# Nanobody variants against an HPr domain-containing protein

The target is an HPr domain-containing protein from Bacillales.

Target sequence: MKEIISTNVLVQNRFTMKKMLEIYQVAKQFEGTTYLYSKHKAVDASNLSKLVSFLLTVKPQTTLKIIVEGNEVQKHLEEIKEMCSNHVSVLRMSEKRLINSAETFQL

Starting nanobody, numbered sequentially rather than by an antibody scheme: QLQLVESGGGLVQAGGSLRLSCTASGSTTGMGWFRQGPGKEREFVAYIIVSSGTIFYADSVKGRFTISRDNAKNTLYLQMNSLKSEDTAVYYCAAEPEDPLSNEYVWGKGTRVTVSS

Predicted structure:
Amino acid sequence: MKEIISTNVLVQNRFTMKKMLEIYQVAKQFEGTTYLYSKHKAVDASNLSKLVSFLLTVKPQTTLKIIVEGNEVQKHLEEIKEMCSNHVSVLRMSEKRLINSAETFQL
Amino acid sequence: QLQLVESGGGLVQAGGSLRLSCTASGSTTGMGWFRQGPGKEREFVAYIIVSSGTIFYADSVKGRFTISRDNAKNTLYLQMNSLKSEDTAVYYCAAEPEDPLSNEYVWGKGTRVTVSS
């Protein structure tokens, strides 16, 4: 059974390279997929080159959507949010948990 | 106001080598190389975190490119070996300024690398 959860955050400070690497490492270890989405572009956070290139374009005051798919998605989302707490603020959440066998995700 | 000046670009045959340089006018916490090919978005190439010396490469350049830094000269290098046509791009130096209040990376003007087949 796979779940999906998402949240919107407001970027307050640009991401440092160190923070990008921390996001990558956590996403790489997660049994599932972590997507970051902004302005018609999405990236799988487990791809270092694409993650770095994407996050470098994310300026302060940008809304960024974090999308987590897999198992224990709430726990992983909270871990990502806590890790980024010095760079983002959580906007009012509009989460939708889907429980189905479909894995196709289009952005 | 941190400034970055790149040099070393040029025309080279596939399989050849080039060395890029980037000199920073002030202190940085990290420096790296990015590139933008024709009709493509800017992409990550390599990066050094200054304090730890930790180095990262894009998968497409691992084993062919080597990044290094001369701390005394505030100069970043990119040794590019075994060049391929897909390496053709404008190469940009980027730096994280030491000032924690800065919200933007600093970029150079770029240096053009053309790899002919």

All structures and binding changes here are computed, not measured, and reflect how a predictive model rates each variant's interface.

Design 1. The nanobody takes two swaps, tyrosine 47 to glutamine and isoleucine 49 to proline. Tyr47 rests against target Met17, and Ile49 grazes target Leu21. The design scores far below the start, which remains the incumbent. No reliable pose emerges. Losing the ring beside Met17 could be responsible, as could a proline distorting the nanobody's strand.

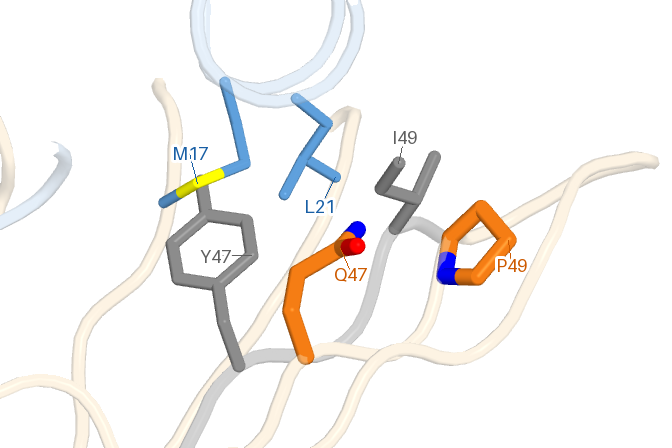
Tyrosine 47 to glutamine and isoleucine 49 to proline, with old side chains in gray, new ones in orange, and target Met17 and Leu21 in blue. Here and below, any dashes link polar atoms that lie close in one sampled model; the text follows the consensus of the predictions, so the two can differ.

Design 2. The swaps are glycine 30 to leucine and isoleucine 49 to leucine. Gly30 has no persistent contact with the target, while Ile49 just reaches target Leu21. The calculation strongly disfavors the pair, and the incumbent stays. The nanobody cannot be placed with confidence, so contacts offer no explanation. One possibility is that the loop at position 30 needs glycine's small size or backbone freedom.

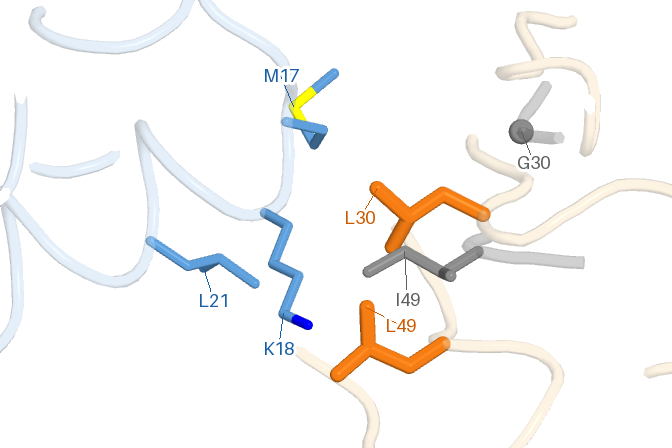
Glycine 30 to leucine and isoleucine 49 to leucine, with target Met17, Lys18 and Leu21.

Design 3. Glutamate 96 to methionine is paired with glutamate 104 to glutamine. Glu96 lies against target Met17 and hydrogen-bonds to its backbone, whereas Glu104 has no regular partner on the target. The predicted effect is strongly negative, and neither swap is kept. The pose is too uncertain to read. Methionine cannot reproduce the carboxylate's hydrogen bond, which makes position 96 the likelier cause, though it is not isolated.

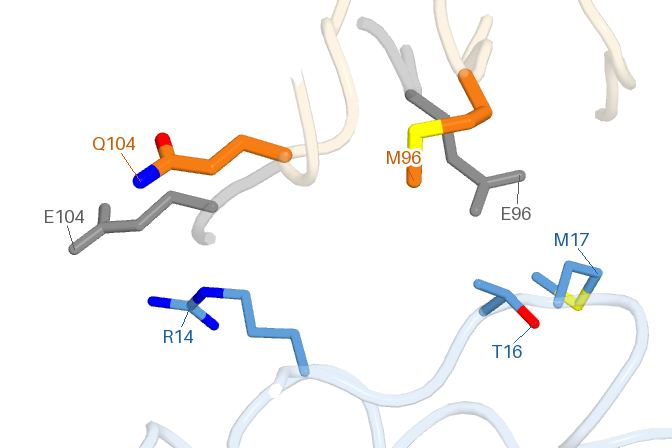
Glutamate 96 to methionine and glutamate 104 to glutamine, with target Arg14, Thr16 and Met17.

Design 4. The swaps are proline 97 to glutamate and asparagine 103 to glycine. Pro97 makes no lasting target contact, and Asn103 brushes target Asn13 and Arg14. The modelled interface improves, and this design becomes the incumbent. Glu97 also stays clear of the target, but the Gly103 backbone hydrogen-bonds to target Arg14. Elsewhere, the nanobody's Arg42 backbone bonds to target Ser53, Phe56 reaches target Gln25, and Glu96 meets target Thr16. Removing a proline and adding a glycine may let the loop settle more closely, although neither swap can take the credit alone.

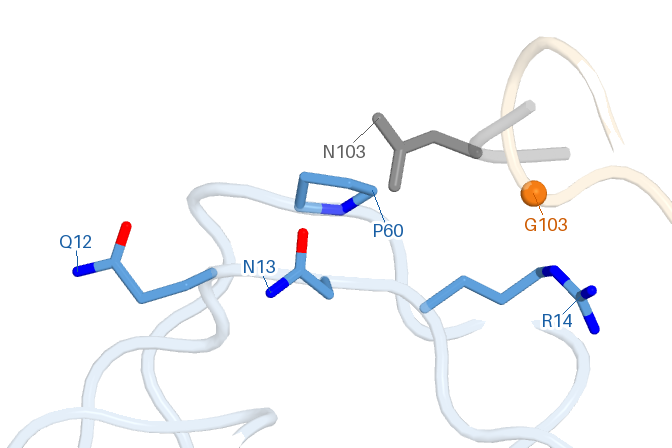
Asparagine 103 to glycine, with target Gln12, Asn13, Arg14 and Pro60.

Design 5. The single swap is leucine 101 to serine, at a loop position with no consistent target contact. The design scores level with the incumbent and is not carried forward. Ser101 does not engage the target either, which probably explains why trading a greasy side chain for a small polar one matters so little.

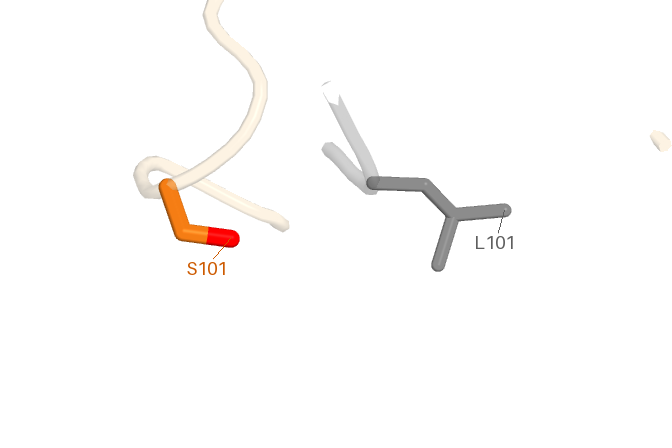
Leucine 101 to serine, with the old nanobody laid onto the new pose and no target residue close enough to draw.

Design 6. Isoleucine 49 to leucine is combined with glutamate 104 to leucine. In the incumbent, Ile49 leans on target Lys18 and Glu104 skims target Arg14. Predicted affinity is about unchanged, so the incumbent stands. Leu49 touches target Lys18 and Leu21, Leu104 still only skims Arg14, and the bond from nanobody Arg42 to target Ser53 disappears. Tolerance here points toward the swaps at 30 and 96 as the trouble in designs 2 and 3, though the background differs.

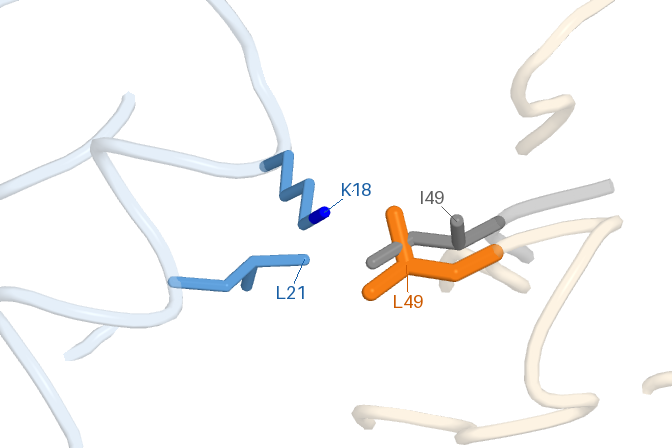
Isoleucine 49 to leucine, with target Lys18 and Leu21.

Design 7. Tyrosine 47 to phenylalanine removes the hydroxyl from a ring that contacts target Met17 and Leu21. The swap is expected to reduce affinity and is dropped. Phe47 retains only Met17. Nanobody Phe34 loses target Met17, Phe56 loses target Tyr24, and the backbone bond to target Ser53 passes from nanobody Arg42 to Phe44. The hydroxyl has no evident hydrogen-bond partner on the target, so it may instead help position the surrounding aromatic side chains.

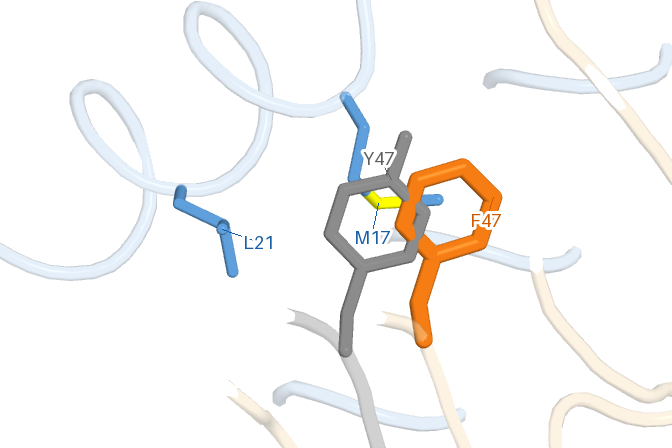
Tyrosine 47 to phenylalanine, with target Met17 and Leu21.

Design 8. The swap is tyrosine 105 to leucine. Tyr105 lies against target Arg14, Met17 and Leu56, and hydrogen-bonds to Arg14 and the backbone of target Phe15. The calculation favors the change, and Leu105 joins Glu97 and Gly103 in the incumbent. Leucine keeps the nonpolar contacts with Met17 and Leu56 and gives up the hydrogen bonds. The contacts alone do not explain the gain; perhaps the smaller side chain fits this patch with less strain.

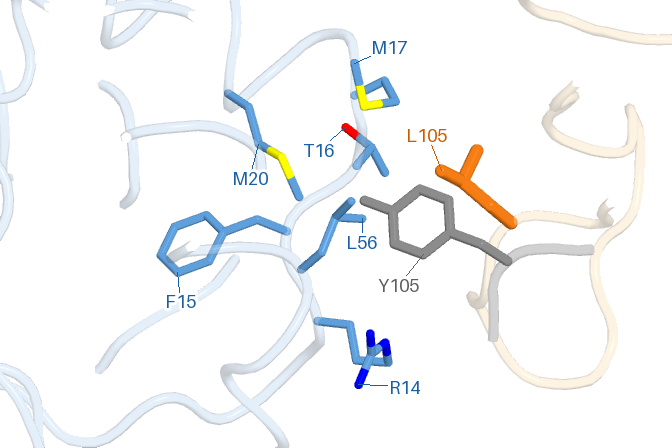
Tyrosine 105 to leucine, with target Arg14, Phe15, Thr16, Met17, Met20 and Leu56.

Design 9. The swaps are phenylalanine 56 to tyrosine and leucine 105 to aspartate. Phe56 covers target Leu21, Tyr24, Gln25 and Leu48, and Leu105 meets target Met17 and Leu56. The predicted effect is neutral, leaving the incumbent in place. Tyr56 occupies the same patch and hydrogen-bonds to Gln25. Asp105 touches target Thr16 and bonds to the Met17 backbone, while nanobody Trp107 picks up target Leu56, among other shifts. A polar contact may therefore compensate for lost hydrophobic packing at position 105.

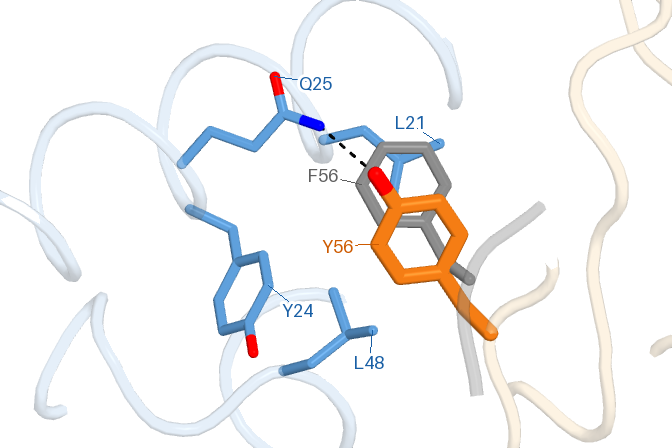
Phenylalanine 56 to tyrosine, with target Leu21, Tyr24, Gln25 and Leu48.

Design 10. Phenylalanine 56 to tyrosine now comes alone, altering the ring that faces target Leu21, Tyr24, Gln25 and Leu48. The design scores alongside the incumbent and is not adopted. Tyr56 gains a hydrogen bond to Gln25 but leaves Leu48, and nanobody Ile49 slips off Leu21. These changes appear to cancel. The result also suggests that Asp105 is roughly neutral in design 9.

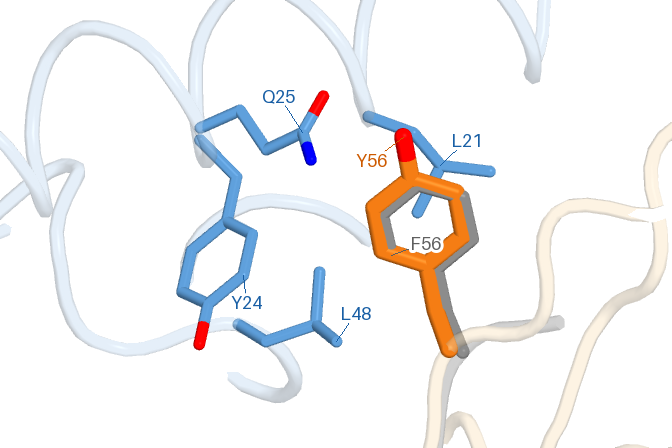
Phenylalanine 56 to tyrosine beside target Leu21, Tyr24, Gln25 and Leu48.

Design 11. Tyrosine 47 to isoleucine accompanies phenylalanine 56 to asparagine. Tyr47 contacts target Met17 and Leu21, and Phe56 spans target Leu21, Tyr24, Gln25 and Leu48. The modelled interface deteriorates, and the incumbent is retained. Ile47 touches target Met17 and Val52, while Asn56 reaches only Leu21 and Leu48. Nanobody Phe34, Phe44 and Leu105 all lose Met17, although Ile49 gains it and Glu96 forms a salt bridge with target Arg14. Those additions apparently cannot replace the packing that the two rings support.

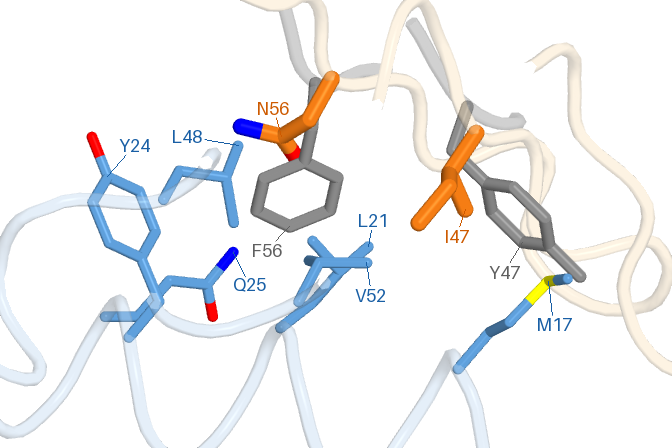
Tyrosine 47 to isoleucine and phenylalanine 56 to asparagine, with target Met17, Leu21, Tyr24, Gln25, Leu48 and Val52.

Design 12. The swaps are phenylalanine 56 to isoleucine and glutamate 96 to phenylalanine. Phe56 sits on the patch around target Leu21 and Tyr24, while Glu96 touches target Thr16 and Met17 and bonds to the latter's backbone. The pair scores far below the incumbent and is discarded. No dependable pose is found. As in design 3, losing the Glu96 hydrogen bond is a plausible cause, but the missing ring at 56 may also contribute.

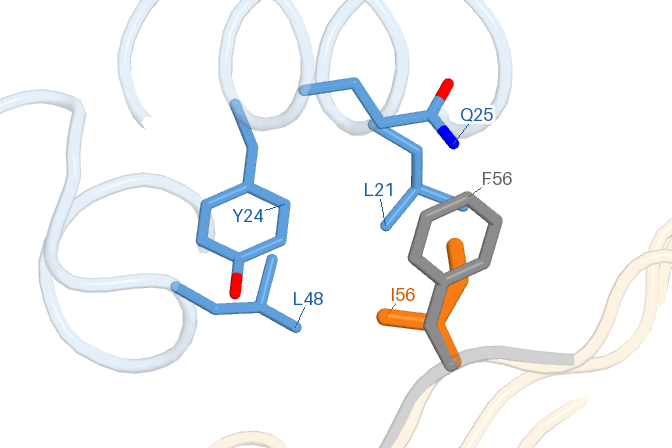
Phenylalanine 56 to isoleucine, with the variant laid onto the earlier design's pose beside target Leu21, Tyr24, Gln25 and Leu48.

Design 13. Isoleucine 49 to phenylalanine comes with phenylalanine 56 to glycine. Both old residues contact target Leu21, and Phe56 also meets target Tyr24, Gln25 and Leu48. The design is expected to reduce affinity sharply, so the incumbent holds. Phe49 spreads over target Met17, Lys18 and Leu21, but Gly56 hardly reaches Leu21 and Leu48, and nanobody Glu96 loses target Thr16. A ring at 49 seems unable to stand in for one at 56, since it covers a different part of the helix.

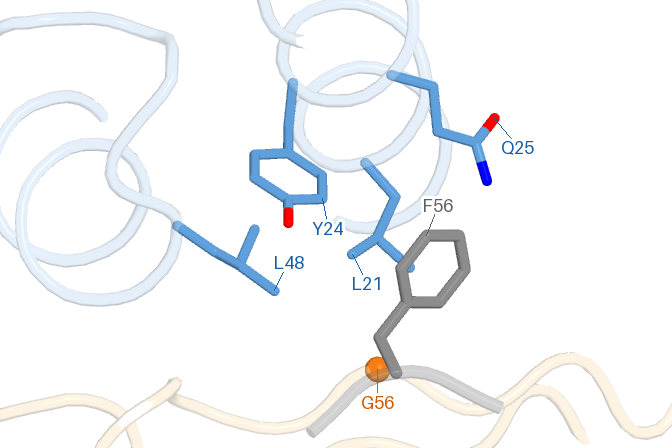
Phenylalanine 56 to glycine, with target Leu21, Tyr24, Gln25 and Leu48.

Design 14. The only swap is phenylalanine 56 to isoleucine, replacing the ring against target Leu21, Tyr24, Gln25 and Leu48. It is strongly disfavored by the calculation and is not kept. Ile56 holds the two leucines but misses Tyr24 and Gln25. Nanobody Tyr47 and Ile49 also lose Leu21, and Phe34 loses target Met17. Hydrophobicity alone appears insufficient, and the patch probably needs a ring's reach and flat face. This swap could by itself account for the large drop in design 12.

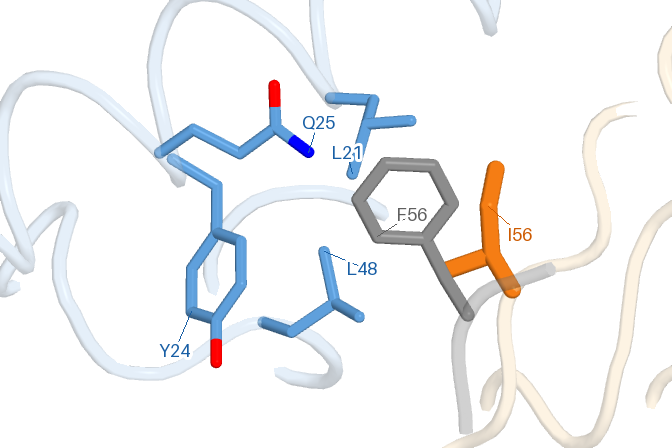
Phenylalanine 56 to isoleucine, with target Leu21, Tyr24, Gln25 and Leu48.

Design 15. Isoleucine 49 to tyrosine changes a side chain that rests on target Leu21. The predicted effect is negative, and Ile49 stays. Tyr49 still contacts only Leu21, while the nanobody's Phe44 backbone gains a bond to target Ser49 and Glu96 loses target Thr16. That same loss accompanies Phe49 in design 13, suggesting that a bulky ring here nudges the nanobody out of position.

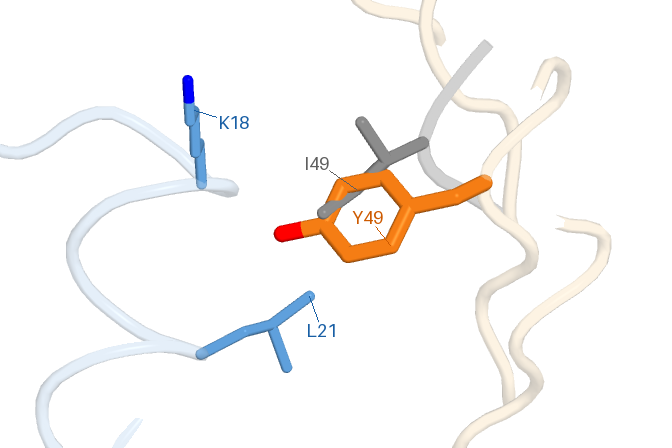
Isoleucine 49 to tyrosine, with target Lys18 and Leu21.

Design 16. The swaps are phenylalanine 56 to tyrosine and serine 102 to aspartate. Phe56 lies across target Leu21, Tyr24, Gln25 and Leu48, and Ser102 lightly touches target Arg14. The calculation shows no clear preference, so the incumbent continues. Tyr56 preserves the ring's contacts, though nanobody Ile49 loses Leu21. Asp102 forms no stable contact, so a negative charge near Arg14 does not ensure a salt bridge.

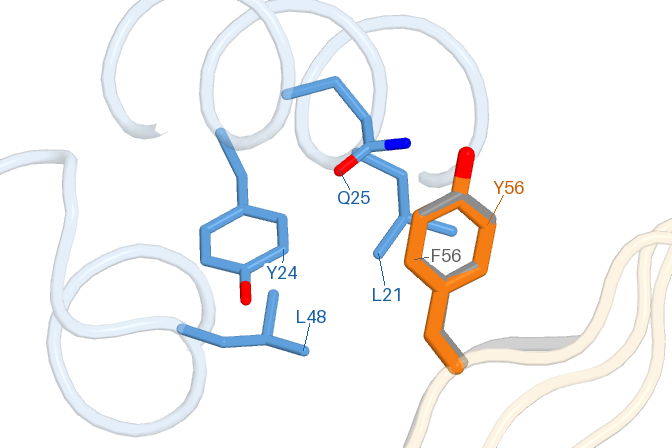
Phenylalanine 56 to tyrosine, shown with target Leu21, Tyr24, Gln25 and Leu48.

Design 17. The swap is tyrosine 47 to aspartate, at the position facing target Met17 and Leu21. The modelled interface deteriorates severely, and the incumbent remains. The nanobody adopts a different pose, with Asp47 touching target Arg92 and Met93 and bonding to their backbone. A short, charged side chain is probably costly to bury in the original nonpolar site.

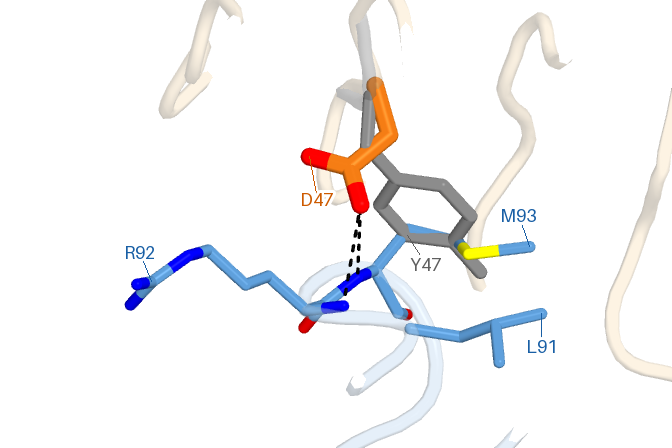
Tyrosine 47 to aspartate, with the old nanobody laid onto the new pose near target Leu91, Arg92 and Met93.

The best overall is design 8, which carries proline 97 to glutamate, asparagine 103 to glycine and tyrosine 105 to leucine. It scores far above the start, and its interface is predicted with moderate confidence.

Final sequence: QLQLVESGGGLVQAGGSLRLSCTASGSTTGMGWFRQGPGKEREFVAYIIVSSGTIFYADSVKGRFTISRDNAKNTLYLQMNSLKSEDTAVYYCAAEEEDPLSGELVWGKGTRVTVSS

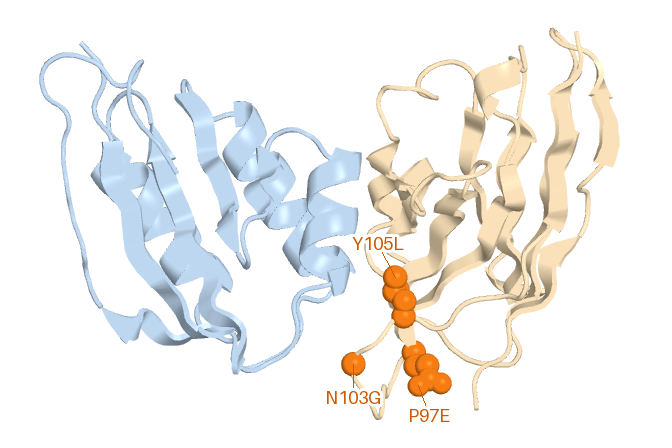
The whole final complex, with the target in pale blue, the nanobody in pale orange, and side chains that differ from the start as orange spheres.

The predictions favor a binder that covers the target's nonpolar helical surface with aromatic side chains. Nanobody Phe34 and Phe44 both meet target Met17 and Val52, although neither is varied here. Tyrosine is preferred at 47, against target Met17 and Leu21, even over phenylalanine. At 56, either phenylalanine or tyrosine serves the patch formed by target Leu21, Tyr24, Gln25 and Leu48. Position 49 suits a medium aliphatic residue, isoleucine or probably leucine.

In the nanobody's long loop, the predictions favor Glu97 and Gly103 as a pair. They also support keeping Glu96 for its bond to the target Met17 backbone, though that evidence comes only from double swaps. Leucine is preferred to tyrosine at 105, aspartate appears tolerated there, and positions 101, 102 and 104 seem permissive. The changes to avoid are removing the ring at 47 or 56, placing a negative charge at 47, and adding aromatic bulk at 49. Pro49 and Leu30 are also suspect, though neither is tested alone.